# A minibinder for a Rap1a immunity protein domain

The target is a Rap1a immunity protein domain-containing protein from Pseudomonadota, and the sequence shown may be a single domain of it. Its binding site is built mostly from helices, with a short stretch of loop, and mixes nonpolar side chains with polar and charged ones.

Target sequence: MLVAITLSSCSVANENFIHVPEGESQRMTAENRSMTTETLLTAYMNTNVEQRRLAEMYVIGVLDSTEGESWCGFKIASPDAIQEQVYIALKKGIKKSPKKRASIVITSHLTELLPCKDTQ

Starting minibinder, 78 residues: MRLRRLEEYENMSEDEYAAFRFRAFRASDAIENPDQSALLRSALISDDDEDFSDETVVRAAGYILGYTDDEIDALLAE

In silico complex, binder last:
Amino acid sequence: MLVAITLSSCSVANENFIHVPEGESQRMTAENRSMTTETLLTAYMNTNVEQRRLAEMYVIGVLDSTEGESWCGFKIASPDAIQEQVYIALKKGIKKSPKKRASIVITSHLTELLPCKDTQ
Amino acid sequence: MRLRRLEEYENMSEDEYAAFRFRAFRASDAIENPDQSALLRSALISDDDEDFSDETVVRAAGYILGYTDDEIDALLAE
């Protein structure tokens, strides 16, 4: 009705340095032997919802397969807090070694932050 | 001006600041104005260069923290 009808904002000003990756197949595919930290972080913070959803599912798989073995946190940390820690791990990892396997970067961070105590 | 000047986040560690930026990024989908939403997401994805659109970033962060527009305007006027 009002502003929403005008969708004339399709004349979106050039988003100068906003870069939205589109249609690139190498991001979240099953063809790679490993998922790199830079690929996962790019998808995890992507403006494209489908890329974010794929990245979140990868993260859930890593968390589900490692919690209770490498780290223990589902009982004491909220899902939101764990997701924040995943982001922190990826941000630190990308500055250090962007090609390193994302699952290792995530798990190493969580192991240090939330170690399993009952198995020691 | 940085978000770290907000009273609750003064002296944030780098990890706390990163967590806050992640929360703000997640909250940006609730912003009704699509140009503002896109601009905030772009600012939050950007490396440590936080100078573009300080007003947009500060306002979105202020809403997440429960600040009023008047309080946000005061922060921006400094």

All structures and binding outcomes here are computed predictions, not laboratory measurements. Each round makes swaps in the binder and compares the variant with the baseline, the best design up to that point.

## Helix 2 and its surroundings

Problem: Round 1 puts glutamate in place of Asp15 and serine in place of Asp29. How does the variant compare with the start?

Solution: Predicted affinity decreases. In the baseline, Asp15 rests against the target's Ile88 and forms a salt bridge with its Lys92, while Asp29 pairs with its Arg52. The variant has no reliable modelled placement. Lengthening one acid and removing the other may disturb these charge pairs, though their effects cannot be separated. The start remains the baseline.

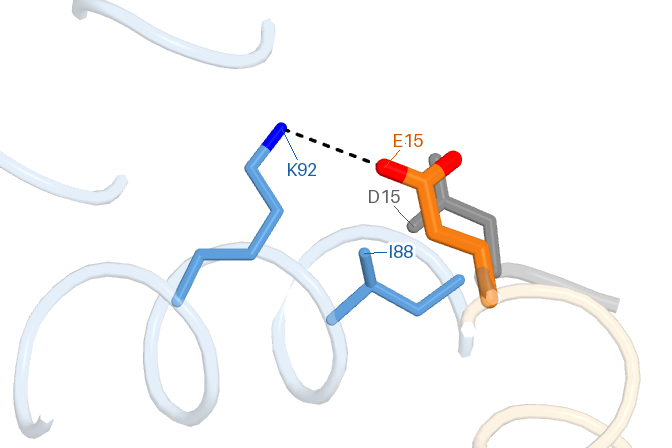
Glutamate in place of Asp15 near the target's Ile88 and Lys92, with the old side chain gray, the new one orange and target residues blue. Throughout, dashed lines are the polar contacts of just the one model drawn; the description keeps to bonds found in a majority of the models.

Problem: What follows in round 2 from aspartate in place of Ala18 and arginine in place of Ser42?

Solution: Predicted affinity is essentially unchanged, and the baseline stays. Asp18 keeps alanine's contact with the target's Tyr87 and adds a salt bridge to its Lys91. Binder position 42 has no lasting contact either way. The new charge pair may only repay the cost of displacing water from the charged groups.

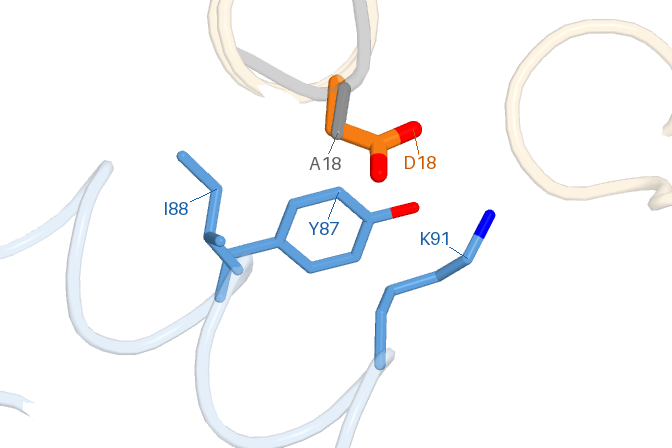
Aspartate in place of Ala18, beside the target's Tyr87, Ile88 and Lys91.

Problem: Round 3 tries leucine in place of Phe22 and lysine in place of Arg23. What is the result?

Solution: The pair is predicted to impair binding and is dropped. Phe22 nestles among the target's Tyr44, Met45, Gln83, Glu84 and Tyr87, and Arg23 lies against that same Glu84 in a salt bridge. The variant's position is uncertain. Both swaps preserve chemical class, so shape may matter: leucine lacks the flat ring, and lysine lacks arginine's broad charged tip.

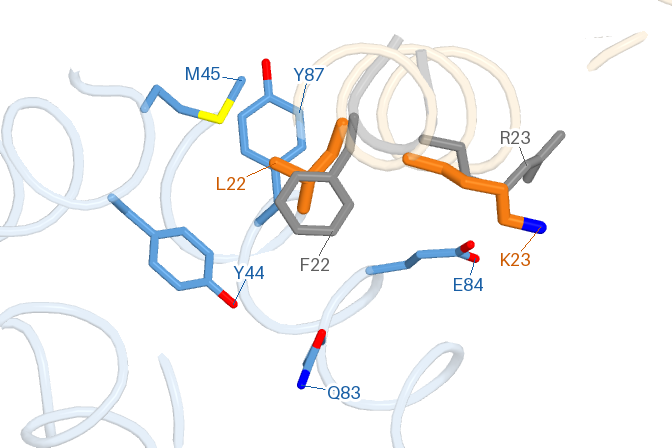
Leucine in place of Phe22 and lysine in place of Arg23, overlaid on the earlier pose with the target's Tyr44, Met45, Gln83, Glu84 and Tyr87.

Problem: How does round 4 fare, with valine in place of Arg21 and glutamate in place of Asp49?

Solution: Predicted affinity increases, and both swaps enter the baseline. Arg21 has no stable partner, whereas Val21 touches the target's Tyr87. The binder's Arg41 also gains contact with the target's Thr47. Binder position 49, in a loop, remains unengaged. A small nonpolar group beside the tyrosine is a plausible explanation, but neither swap is tested alone.

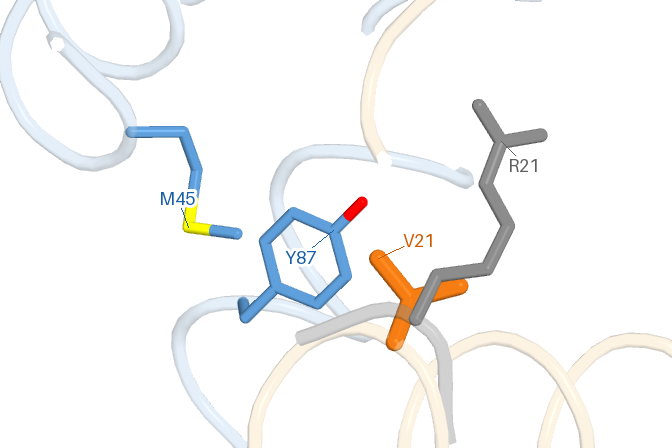
Valine in place of Arg21 near the target's Met45 and Tyr87, with the old binder overlaid on the new pose.

Problem: Round 5 brings glutamine in place of Phe22 and tryptophan in place of Asp29. Which way does the prediction move?

Solution: Predicted affinity decreases sharply, so the baseline holds. No dependable bound arrangement emerges. Glutamine offers a polar amide where the ring meets the target's tyrosines and methionine, and tryptophan cannot reproduce the salt bridge to the target's Arg52. Either loss could contribute.

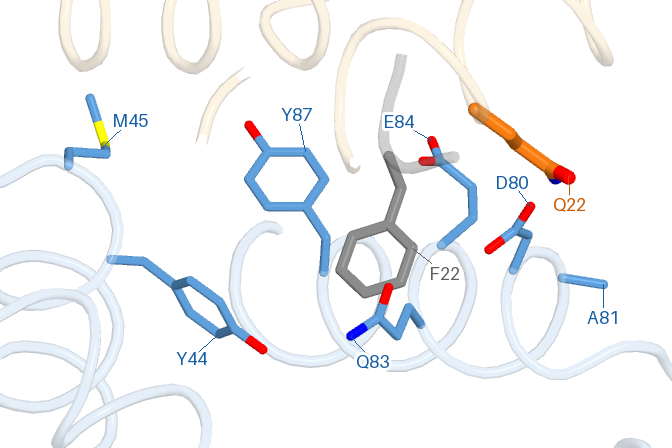
Glutamine in place of Phe22, among target residues including Tyr44, Met45, Gln83, Glu84 and Tyr87.

Problem: What happens in round 6 with asparagine in place of Arg2 and aspartate in place of Leu65?

Solution: These swaps are predicted to improve binding, and both are carried forward. Neither the binder's loop position 2 nor its helix 4 position 65 contacts the target consistently, before or after, and Val21 loses its steady contact with the target's Tyr87. The contacts do not explain the gain.

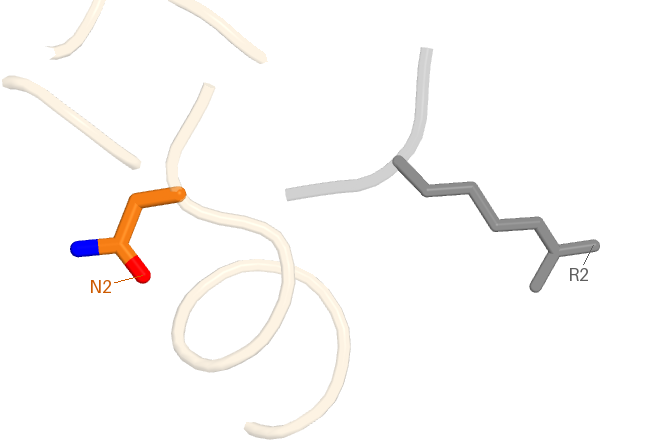
Asparagine in place of Arg2, with the old binder overlaid on the new pose and no target residue near enough to draw.

## Around the target's Met45

Problem: Round 7 combines methionine in place of Val21 with leucine in place of Phe22. How do these neighbours fare?

Solution: The calculation strongly disfavors them, and neither is kept. Val21 only grazes the target's Met45 and Tyr87, while Phe22 sits firmly against both. The variant cannot be placed with confidence. A longer nonpolar chain next door apparently fails to make up for the missing ring, and may carry its own cost.

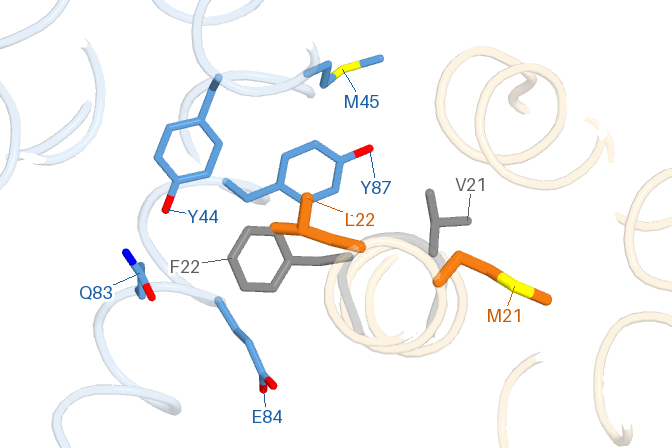
Methionine in place of Val21 and leucine in place of Phe22, facing the target's Tyr44, Met45, Gln83, Glu84 and Tyr87.

Problem: What if methionine in place of Val21 comes with leucine in place of Phe25, as in round 8?

Solution: This pairing is predicted to diminish binding greatly and is set aside. Phe25 lies against the target's Met45 and Arg52, and the variant has no trustworthy placement. A flat ring may suit those side chains better than branched leucine does. However, Met21 is shared with round 7 and could contribute to both losses.

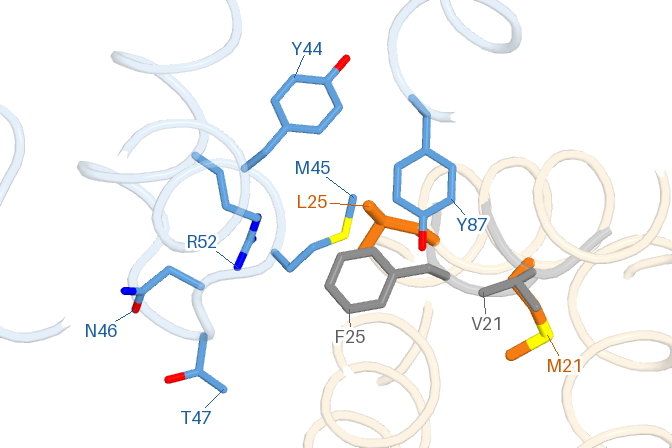
Leucine in place of Phe25 and methionine in place of Val21, near target residues including Met45, Arg52 and Tyr87.

Problem: Round 9 alters helix 3, with lysine in place of Ser37 and leucine in place of Ile45. What is the effect?

Solution: The swaps are predicted to boost binding, making this the new baseline. By this stage the binder's Ile45 only brushes the target's Met45, whereas leucine settles against it. Binder position 37 has no regular partner in either design. Leucine branches farther from the backbone, which may help it reach the methionine, although a contribution from Lys37 cannot be excluded.

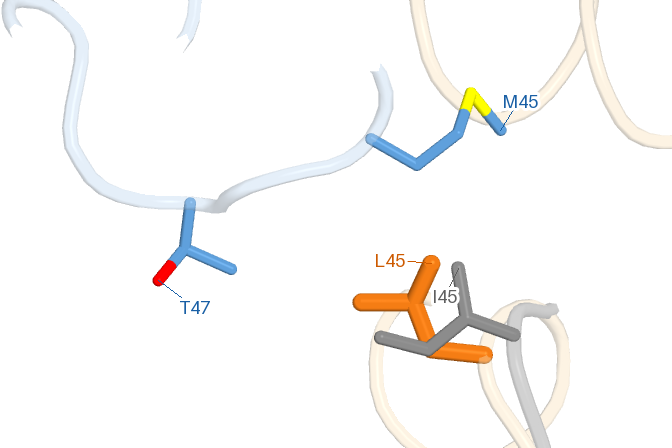
Leucine in place of the binder's Ile45, beside the target's Met45 and Thr47.

Problem: How does the binder respond in round 10 to glutamate in place of Arg23 and tyrosine in place of Phe25?

Solution: Predicted affinity decreases steeply, leaving the baseline as it is. The variant's binding geometry is unresolved. Glutamate would face the target's Glu84 with a like charge, probably turning attraction into repulsion. Tyrosine adds a hydroxyl where Phe25 already fits against the target's Met45, Asn46, Thr47 and Arg52, so crowding is also possible.

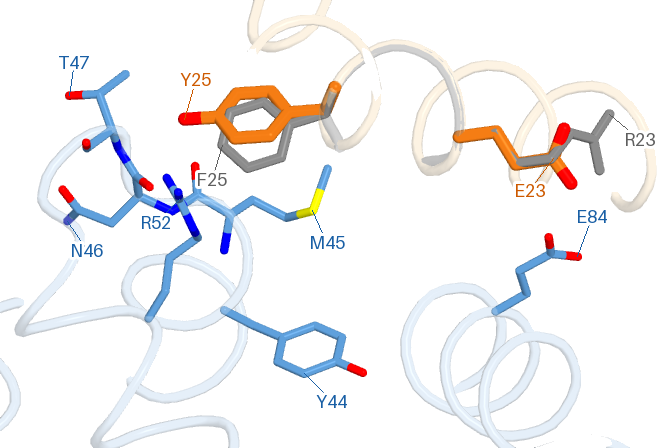
Glutamate in place of Arg23 and tyrosine in place of Phe25, overlaid on the earlier pose near target residues including Met45, Arg52 and Glu84.

## The target's Arg52 and Glu84 and their neighbours

Problem: Round 11 sets lysine in place of Phe22 and glycine in place of Arg41. What does the calculation say?

Solution: It heavily disfavors the variant, which is discarded. Arg41 touches the target's Thr47 but also lies near the like charge of its Arg52, so glycine removes both a contact and a possible repulsion. No convincing complex is modelled. Any relief may be outweighed by putting a charge in the ring's position or by loosening helix 3 with glycine.

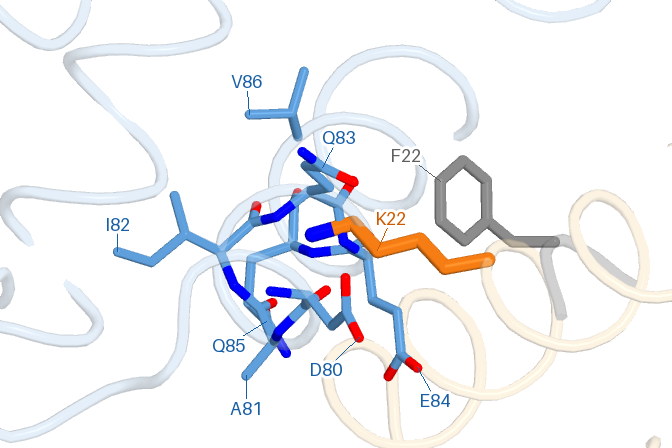
Lysine in place of Phe22, overlaid on the earlier pose beside the target's Asp80 through Val86.

Problem: What comes of round 12, with glutamate in place of both Asp15 and Phe22?

Solution: A large decrease in predicted affinity rules out the pair. The variant lacks a clear placement, but Glu22 would exchange aromatic packing for a negative charge near the target's Glu84. Glu15 retains the charge that pairs with the target's Lys92, yet its extra length may fit less well.

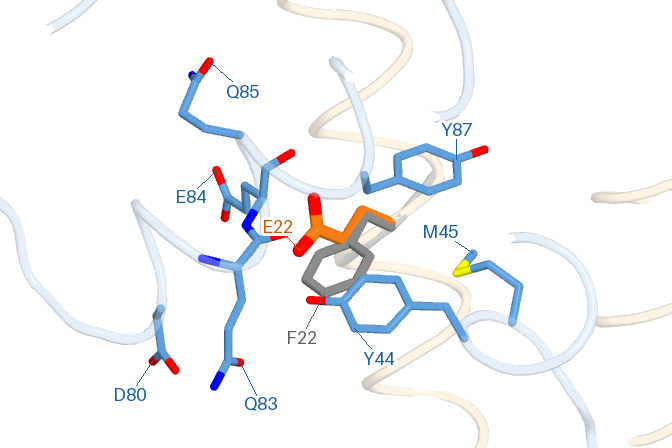
Glutamate in place of Phe22, overlaid on the earlier pose among target residues including Tyr44, Met45, Glu84 and Tyr87.

Problem: Round 13 uses proline in place of Arg26 and leucine in place of Asp29. Where does it rank?

Solution: It is predicted to impair binding severely and is not retained. In the baseline, Arg26 forms a salt bridge with the target's Glu56 and a hydrogen bond with its Gln83, while Asp29 pairs with its Arg52. Neither replacement can make these side-chain bonds, and proline may also distort helix 2. How the variant would sit remains uncertain.

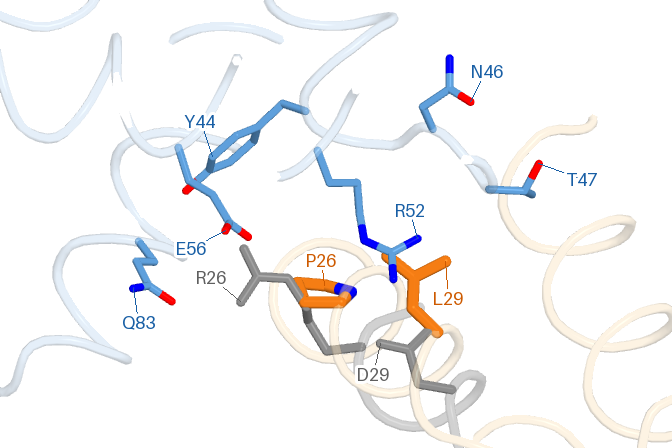
Proline in place of Arg26 and leucine in place of Asp29, overlaid on the earlier pose near target residues including Arg52, Glu56 and Gln83.

## The target's loop and flanking helices

Problem: What do glutamine in place of Ala18 and tyrosine in place of Phe25 do in round 14?

Solution: Together they are predicted to diminish binding, so the baseline stands. Gln18 touches the target's Lys91 as well as its Tyr87. Tyr25 hydrogen-bonds to the target's backbone at Met45, Asn46 and Thr47, but keeps only Met45 among phenylalanine's packing partners. The binder shifts, bringing Val21 onto the target's Tyr87 and taking Arg41 off its Thr47. The added hydrogen bonds may not repay the lost packing.

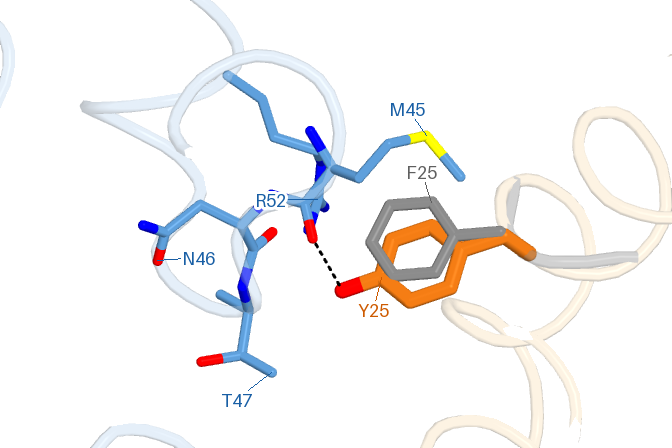
Tyrosine in place of Phe25 by the target's Met45, Asn46, Thr47 and Arg52, with the old binder overlaid on the new pose.

Problem: Round 15 has methionine in place of Phe22 and serine in place of Arg41. How does it compare?

Solution: Predicted affinity decreases greatly, and the swaps are dropped. The variant has no well-defined position on the target. Methionine is nonpolar but flexible, and may fill the ring's space poorly. Serine is probably too short to keep arginine's contact with the target's Thr47.

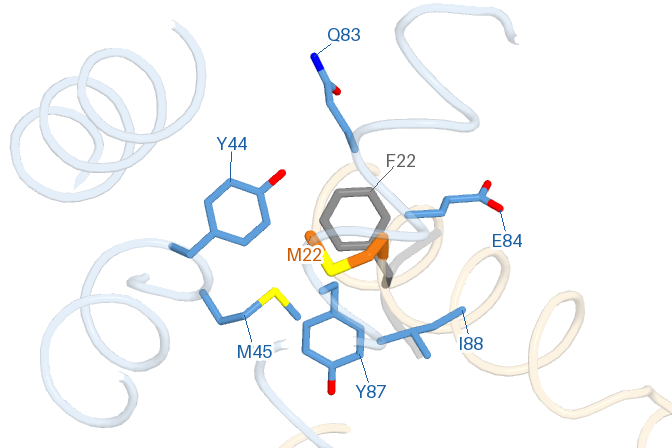
Methionine in place of Phe22, overlaid on the earlier pose among target residues including Tyr44, Met45, Tyr87 and Ile88.

Problem: What results in round 16 from leucine in place of Phe22 and phenylalanine in place of Leu45?

Solution: The exchange is disfavored by the calculation and is not adopted. Leu22 still meets the target's Met45, Glu84 and Tyr87 but misses its Tyr44 and Gln83. The binder shifts, and its Phe45 reaches the target's Phe17 as well as Met45. Extra contact from helix 3 seems not to offset the less complete fit at position 22, though either swap could be responsible.

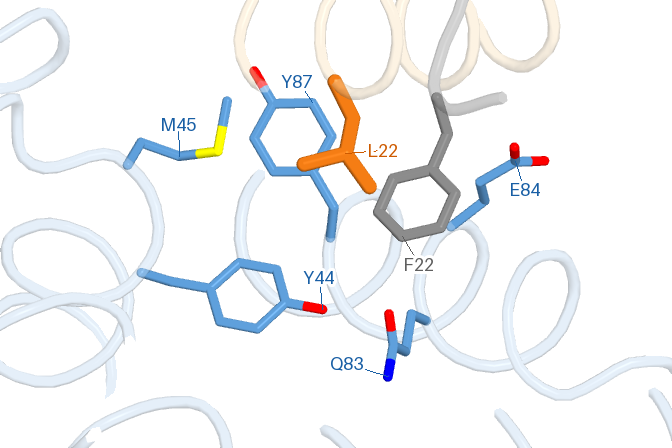
Leucine in place of Phe22, with the target's Tyr44, Met45, Gln83, Glu84 and Tyr87.

Problem: Round 17 introduces tyrosine in place of Asp15 and glutamine in place of Arg23. What is predicted?

Solution: Predicted affinity decreases sharply, and the baseline is kept. Tyr15 leans on the target's Ile88 and Lys92, and Gln23 hydrogen-bonds to its Glu84. Both positions keep their partners, but both salt bridges disappear. This suggests that complementary charge matters at one or both sites, beyond simple contact.

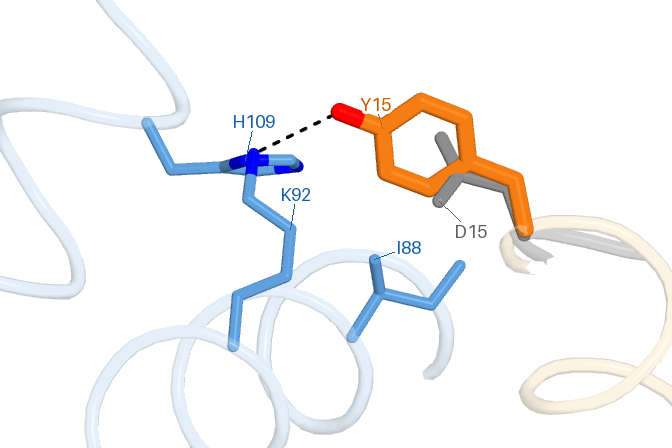
Tyrosine in place of Asp15, near the target's Ile88, Lys92 and His109.

Problem: How does round 18 turn out, with serine in place of Val21 and asparagine in place of Phe22?

Solution: The pair is predicted to impair binding greatly and is rejected. No reliable placement is found. Two small polar side chains probably cover the target's Met45 and Tyr87 poorly, where valine makes glancing contact and phenylalanine packs closely.

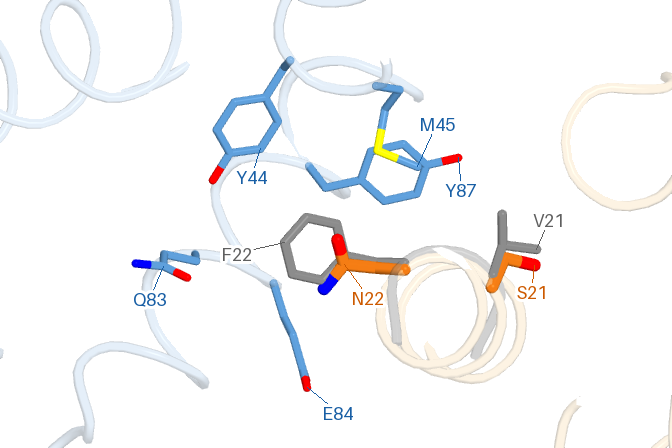
Serine in place of Val21 and asparagine in place of Phe22, overlaid on the earlier pose with the target's Tyr44, Met45, Gln83, Glu84 and Tyr87.

## The whole interface

The best design overall comes from round 9, and its predicted affinity is far above the start's. It carries Asn2, Val21, Lys37, Leu45, Glu49 and Asp65, and its interface is modelled with confidence.

Final sequence: MNLRRLEEYENMSEDEYAAFVFRAFRASDAIENPDQKALLRSALLSDDEEDFSDETVVRAAGYIDGYTDDEIDALLAE

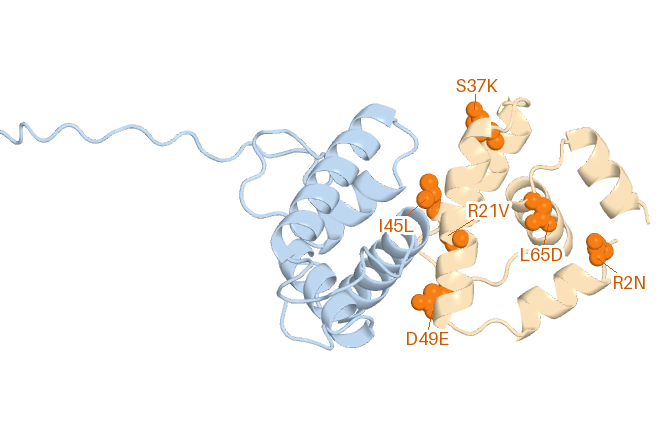
The final complex, with the target pale blue, the binder pale orange and side chains that differ from the start shown as orange spheres.

The predictions favor a binder whose helix 2 presents two phenylalanines: Phe22 against the target's Tyr44, Met45, Gln83, Glu84 and Tyr87, and Phe25 against its Met45, Asn46, Thr47 and Arg52. Every variant replacing either ring ranks lower, although each also carries a second swap.

Around the rings, the favored design matches the target's charges. The binder's Glu14, Asp15 and Asp29 pair with the target's Lys95, Lys92 and Arg52, respectively, and the binder's Arg23 and Arg26 pair with the target's Glu84 and Glu56. Ala18 touches the target's Tyr87, at a position where aspartate also appears tolerable. From helix 3, nonpolar Leu45 meets the target's Met45, and Arg41 meets its Thr47.

The calculations argue against aliphatic, polar or charged replacements for Phe22, leucine or tyrosine in place of Phe25, and neutralizing or reversing the paired charges. They favor keeping the rings and salt bridges intact while varying the positions around them.